A proline in an exposed loop, with valines on either side, is the landmark of this site on our target, a lipocalin/cytosolic fatty-acid binding domain-containing protein from Deuterostomia. The binder is a mostly helical miniprotein of 87 residues. Nothing here is measured: structures and binding effects alike are computed.

Target sequence: MAQLVGSWKLVRSESFEEYLKEMGVNTPMRKLATHMHPSCEIKRDGDSFSIKMNVPVITIHEQGFTIGVPFEDLLPNGLKQMTIARLEDENKIRFLEEEESDKPHVVVREVIGDEMIMTCSKGDVKCTRIFKRIEN

Starting binder: SRPELEELVVIIKAAIDILKELLKKLKKGSPQYKRIFSLVEQLEVVLAELEEILATGDFDEKKVRKLLRRIRKILIRAFKEIPNWKD

Folding the sequences together gives this model.
Amino acid sequence: MAQLVGSWKLVRSESFEEYLKEMGVNTPMRKLATHMHPSCEIKRDGDSFSIKMNVPVITIHEQGFTIGVPFEDLLPNGLKQMTIARLEDENKIRFLEEEESDKPHVVVREVIGDEMIMTCSKGDVKCTRIFKRIEN
Amino acid sequence: SRPELEELVVIIKAAIDILKELLKKLKKGSPQYKRIFSLVEQLEVVLAELEEILATGDFDEKKVRKLLRRIRKILIRAFKEIPNWKD
Repeated sequence: MAQLVGSWKLVRSESFEEYLKEMGVNTPMRKLATHMHPSCEIKRDGDSFSIKMNVPVITIHEQGFTIGVPFEDLLPNGLKQMTIARLEDENKIRFLEEEESDKPHVVVREVIGDEMIMTCSKGDVKCTRIFKRIEN
Repeated sequence: SRPELEELVVIIKAAIDILKELLKKLKKGSPQYKRIFSLVEQLEVVLAELEEILATGDFDEKKVRKLLRRIRKILIRAFKEIPNWKD
């Protein structure tokens, strides 16, 4: 079974506001973001993925990409980044900047049991967001 | 669904609080002040309607769908007024 594919709901976050601050998100937007508990829909066709993050009535983030192919990703601070997705195994996907930087931006989505663990980092600042699988 | 509507109440309340704080920092009568003030009024109206549906349990499908479309439009406009959201 493709473990990443499916519907997920955010149930817990650790250090999310600190990560957003390091990413340059202002205080009003950080406050708004901490009240959101988005769902996440992951779909796959071959090496191509679609990941949508939603709160009721609004899609707050959307990515479409092919493994290994650079794509334009929208960061939480409203800036765009060229990103490459690496499928490290059927349960784990890593998102890296195409160009190395002083403060690396890394996102990892990994399925362990019935949870998807999303780890986001900018330089030394990390957050963890835990999603639980939901039925459609 | 009821849990989705309850989550939406939380988001609307947070947006109203944030927009009211922005109003305190703006010159009364400025174009941005007027836009944000109008959005707060619209959000308070739809919040009341949504809370009424939740309180009575009256989940008429057409009524709820129409309210959700209106809420979506207002929230998108509200998010554009928060400094970093659109950029």

That proline is target P56, in the stretch from V55 to I58, and the site also takes in a helix from T27 to H35. The binder lays its first and third helices across both, and its E7 forms a salt bridge with target K9. Each design changes the template, meaning the best binder so far.

E7V in the binder is expected to lower affinity for the target sharply. The glutamate, on the first helix, pairs with target K9 and rests against P56; with valine, no reliable binding arrangement emerges. A short, uncharged side chain cannot make the salt bridge, which is probably the cost. The starting binder remains the template.

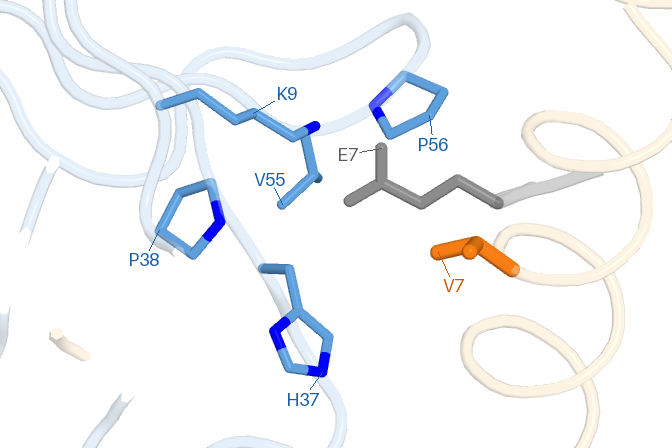
E7V near target K9 and P56, with the old side chain gray, the new one orange and target residues blue. Throughout, dashed lines are the polar contacts of just the one model drawn; some don't hold up in repeat predictions, and the text doesn't count them.

Now, when it comes to L8F, predicted binding gets much worse. This first-helix leucine fits against target P56 and V57, whereas the phenylalanine design cannot be placed with confidence. The rigid ring may be too bulky for the loop, and we keep leucine.

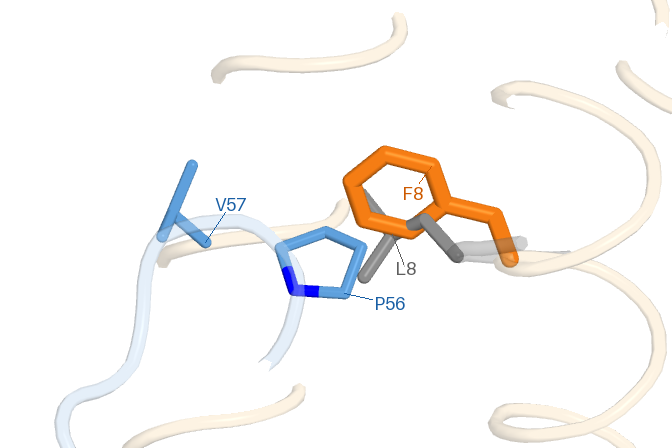
L8F beside target P56 and V57.

If L8M and F79G are introduced, the computed verdict for binding is severe impairment. Methionine keeps target P56 but loses V57, while glycine, on the third helix, gives up the ring's packing against target L32, M36 and I58. The binder shifts, bringing its E4 onto target P56 and its W85 onto target L32. Lost hydrophobic packing is a likely cause, though we cannot divide the blame. Neither change is kept.

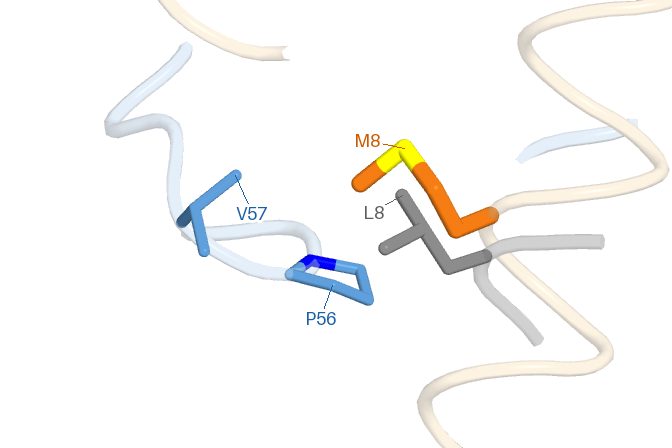
L8M beside target P56 and V57.

D87V is expected to lower affinity for the target. Neither aspartate nor valine at the binder's C-terminus makes a lasting target contact in this comparison, so the contacts do not explain the loss. The template stands.

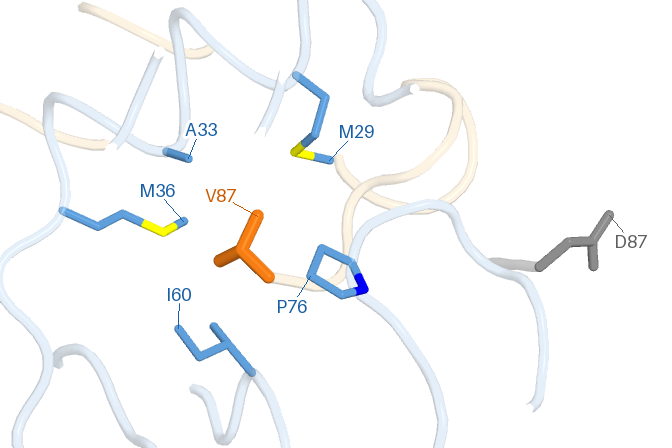
D87V near target M29, A33 and M36, with the old binder superimposed on the new pose.

With R77A, predicted binding gets better. This third-helix position has no stable contact with the target before or after. Elsewhere, binder L22 settles against target P28, and binder I82 and W85 gain backbone hydrogen bonds to target N26. The benefit seems indirect, perhaps because helix-favoring alanine alters how the end of the chain sits. This design becomes the template.

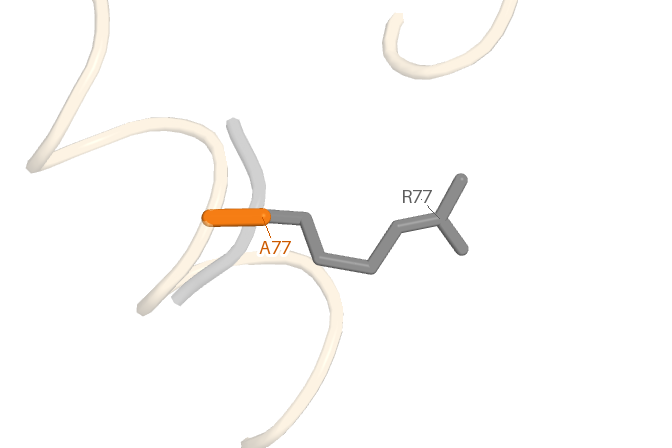
R77A, with no target residue near enough to draw.

If I76L is introduced, the computed verdict is essentially no change. Both isomers lie against target I58 from the third helix, suggesting that this contact tolerates either branching pattern. We retain isoleucine.

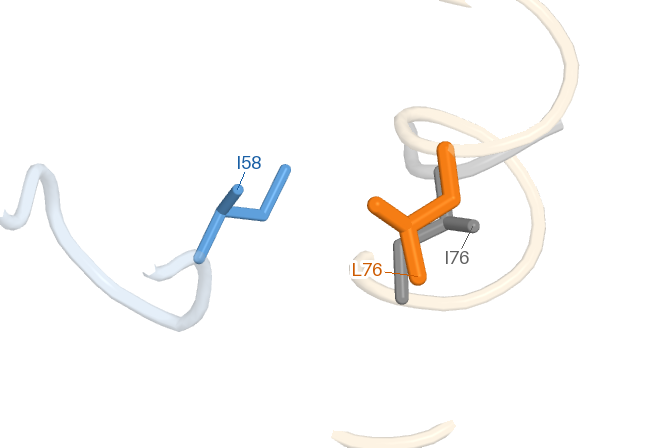
I76L beside target I58.

V10N in the first helix is expected to lower affinity. Both valine and asparagine only graze target H35. Elsewhere, binder E7 gains contact with target H37 and binder N84 with target N26, but binder I18, L22 and I82 lose their respective contacts with target K31, P28 and N26. The polar replacement may disturb how the helix is seated, and valine stays.

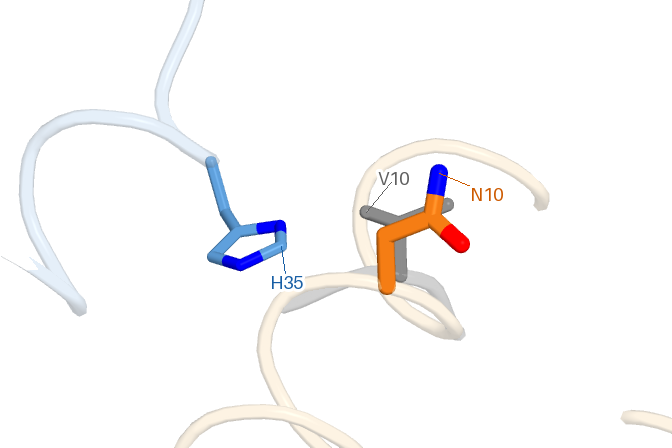
V10N beside target H35.

Now, when it comes to I11V, modelled binding gets far worse. In the template, this first-helix isoleucine presses against target M36 and V55; valine merely brushes L32 and M36. Contacts near the binder's tail also rearrange, with its I82 losing the bond to target N26 and its W85 moving from target P28 to N77. Valine is just one carbon smaller, but apparently too short to fill the space. We keep isoleucine.

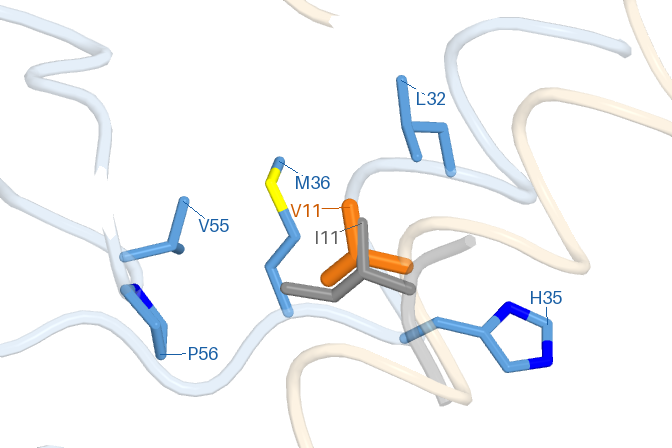
I11V among target L32, M36 and V55.

If A15E is introduced, the predicted verdict is a large impairment. Either residue at this first-helix position makes only slight contact with target L32. Binder L22 and W85 come off target P28, and binder I82 loses its bond to target N26, although other hydrogen bonds appear. A charge beside a hydrophobic leucine is plausibly unwelcome. The template keeps alanine.

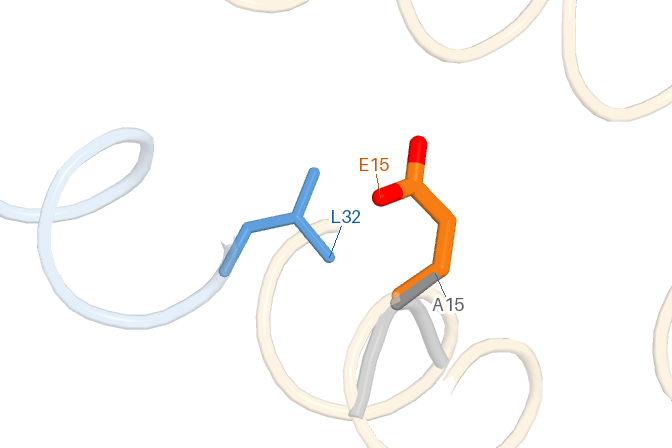
A15E beside target L32.

E4Y and L39I together are expected to raise affinity for the target. Near the start of the first helix, glutamate hardly reaches target P56, whereas tyrosine packs against it and hydrogen-bonds to the backbone of V57. Binder position 39, on the second helix, has no persistent target contact either way. Aromatic rings pair well with proline, making tyrosine a plausible explanation, but neither change is tested alone. Both enter the template.

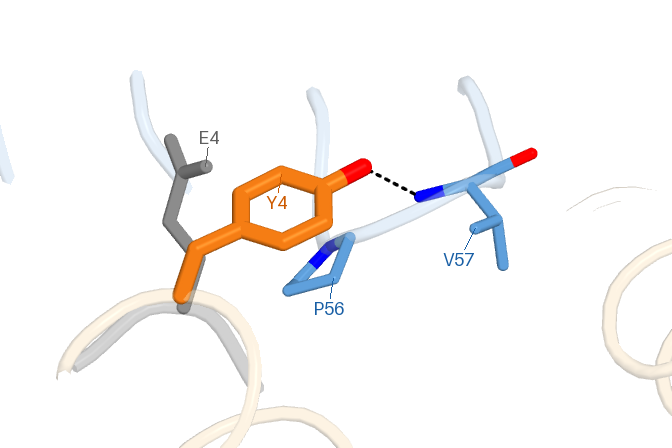
E4Y beside target P56 and V57.

As for E7W, predicted binding gets much worse. The glutamate's salt bridge to target K9 and packing against P56 give way to a complex with no dependable geometry. Since small and large hydrophobic replacements both fare badly, charge probably matters more than size. Glutamate stays.

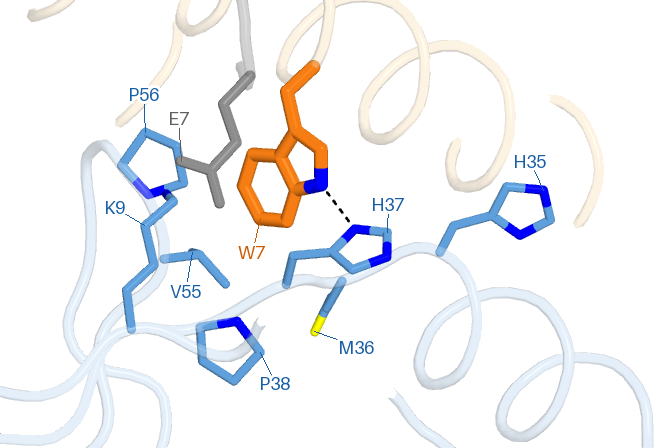
E7W near target K9, H37 and P56.

If E7P and D87S are introduced, the computed verdict is severe impairment. Proline loses the bridge to target K9, scarcely meets P56 and may distort the first helix. In the current template, D87 lies against target N26 and T27 and hydrogen-bonds to the latter's side chain and backbone; serine only skims N26. Binder Y4 and I76 also lose their hold on the target. Either change could contribute, and both are dropped.

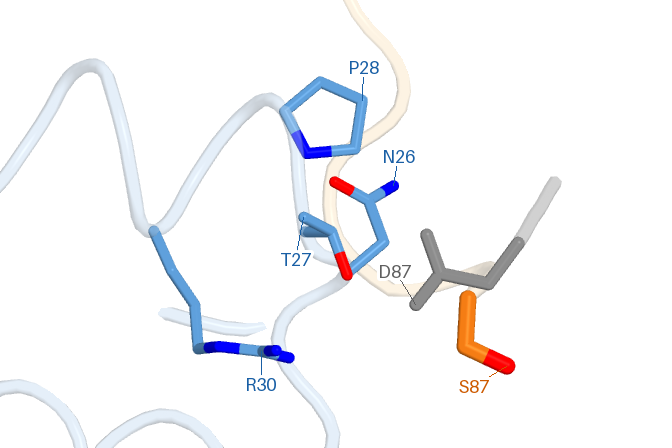
D87S near target N26, T27 and P28.

I82L and P83A in the binder are expected to raise affinity. At the end of the third helix, isoleucine contacts target P28 and M29, while leucine contacts M29 and L32. Alanine adds packing against target M29 that proline lacks. Both positions keep their backbone hydrogen bonds to target N26, though binder V10 loses its packing against target H35. The pair may fit the target helix's hydrophobic face better, but their effects cannot be separated. Both join the template.

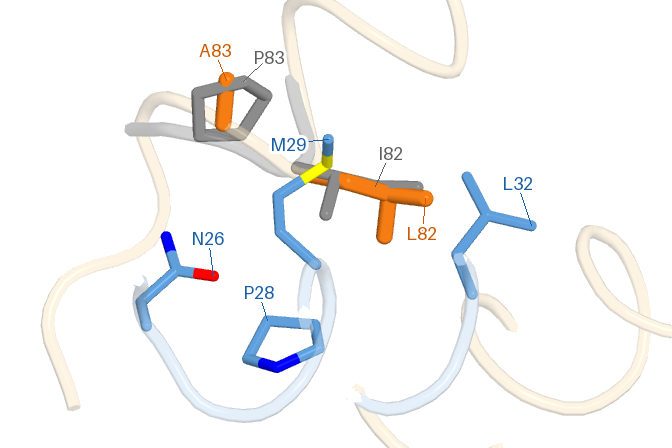
I82L and P83A near target N26, P28, M29 and L32.

Now, when it comes to R72M, modelled binding stays about where it was. Methionine preserves this third-helix position's packing against target V57 but loses arginine's hydrogen bond to that residue's backbone. The bond appears dispensable, or is offset by hydrophobic contact. The template retains arginine.

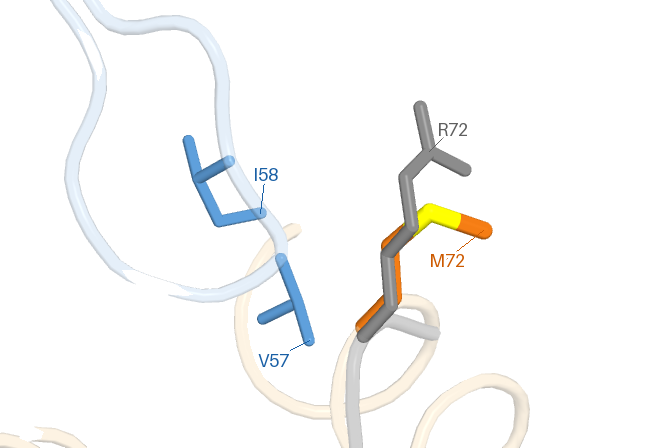
R72M beside target V57 and I58.

If I12V is introduced, the predicted verdict is little or no change. Unlike its first-helix neighbor I11, this position does not steadily engage the target with either side chain, which may be why the same shortening is tolerated. It is not carried forward.

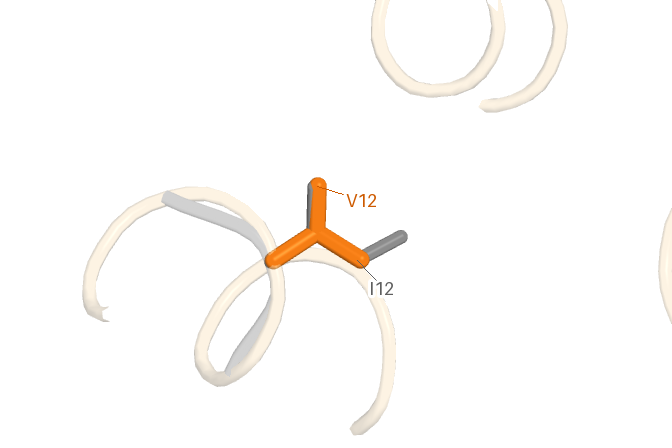
I12V, with no target residue close enough to show.

I71M is expected to leave affinity roughly intact. Isoleucine on the third helix only brushes target V57, and methionine makes no lasting contact, so there is probably little to lose. The template is unchanged.

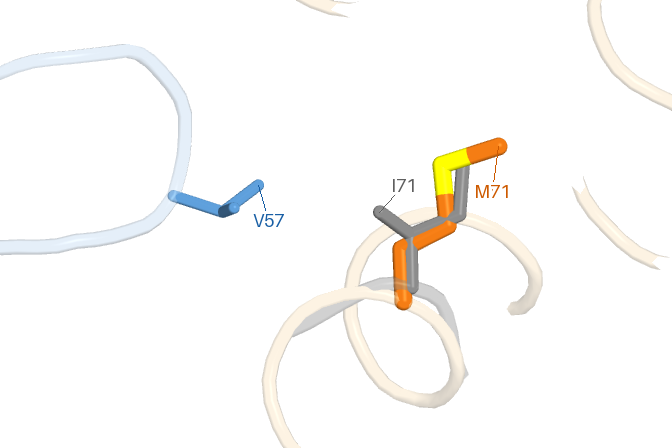
I71M near target V57.

The best design overall carries E4Y, L39I, R77A, I82L and P83A. It is predicted to bind far better than the starting binder, with a confidently modelled interface.

Final binder: SRPYLEELVVIIKAAIDILKELLKKLKKGSPQYKRIFSIVEQLEVVLAELEEILATGDFDEKKVRKLLRRIRKILIAAFKELANWKD

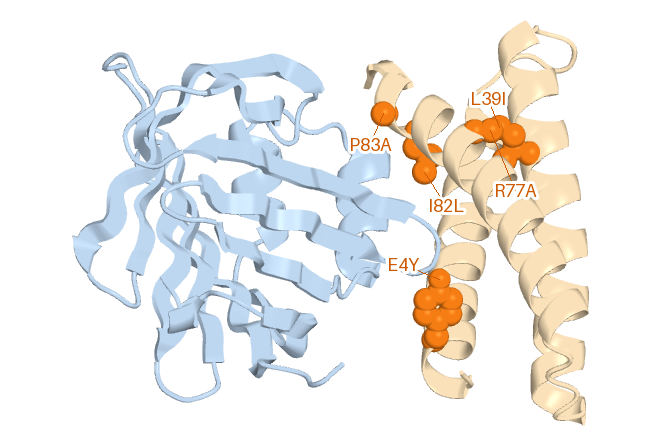
The final complex, with the target pale blue, the binder pale orange and side chains that differ from the start as orange spheres.

What does this target want? The predictions favor an acidic residue at binder position 7, facing target K9, together with closely fitted hydrophobic side chains: leucine at 8 against target P56 and V57, and isoleucine at 11 against V55. Tyrosine at 4 suits the same loop, though its evidence comes from a paired change. Binder positions 72 and 76 are more forgiving, accepting methionine and leucine respectively with their packing preserved.

Along the target helix, the favored design places binder I18, L22, L82 and A83 against the patch formed by target P28, M29 and L32, while the ring of binder F79 spans target L32, M36 and I58. The binder's backbone at 82, 83 and 85 hydrogen-bonds to target N26, and its D87 to target T27. Alanine is preferred to arginine at binder position 77, even without direct contact.

In the binder, the predictions argue against removing the charge at 7, placing phenylalanine at 8, shortening 11, putting asparagine at 10 or glutamate at 15, making 87 a valine, and combining L8M with F79G.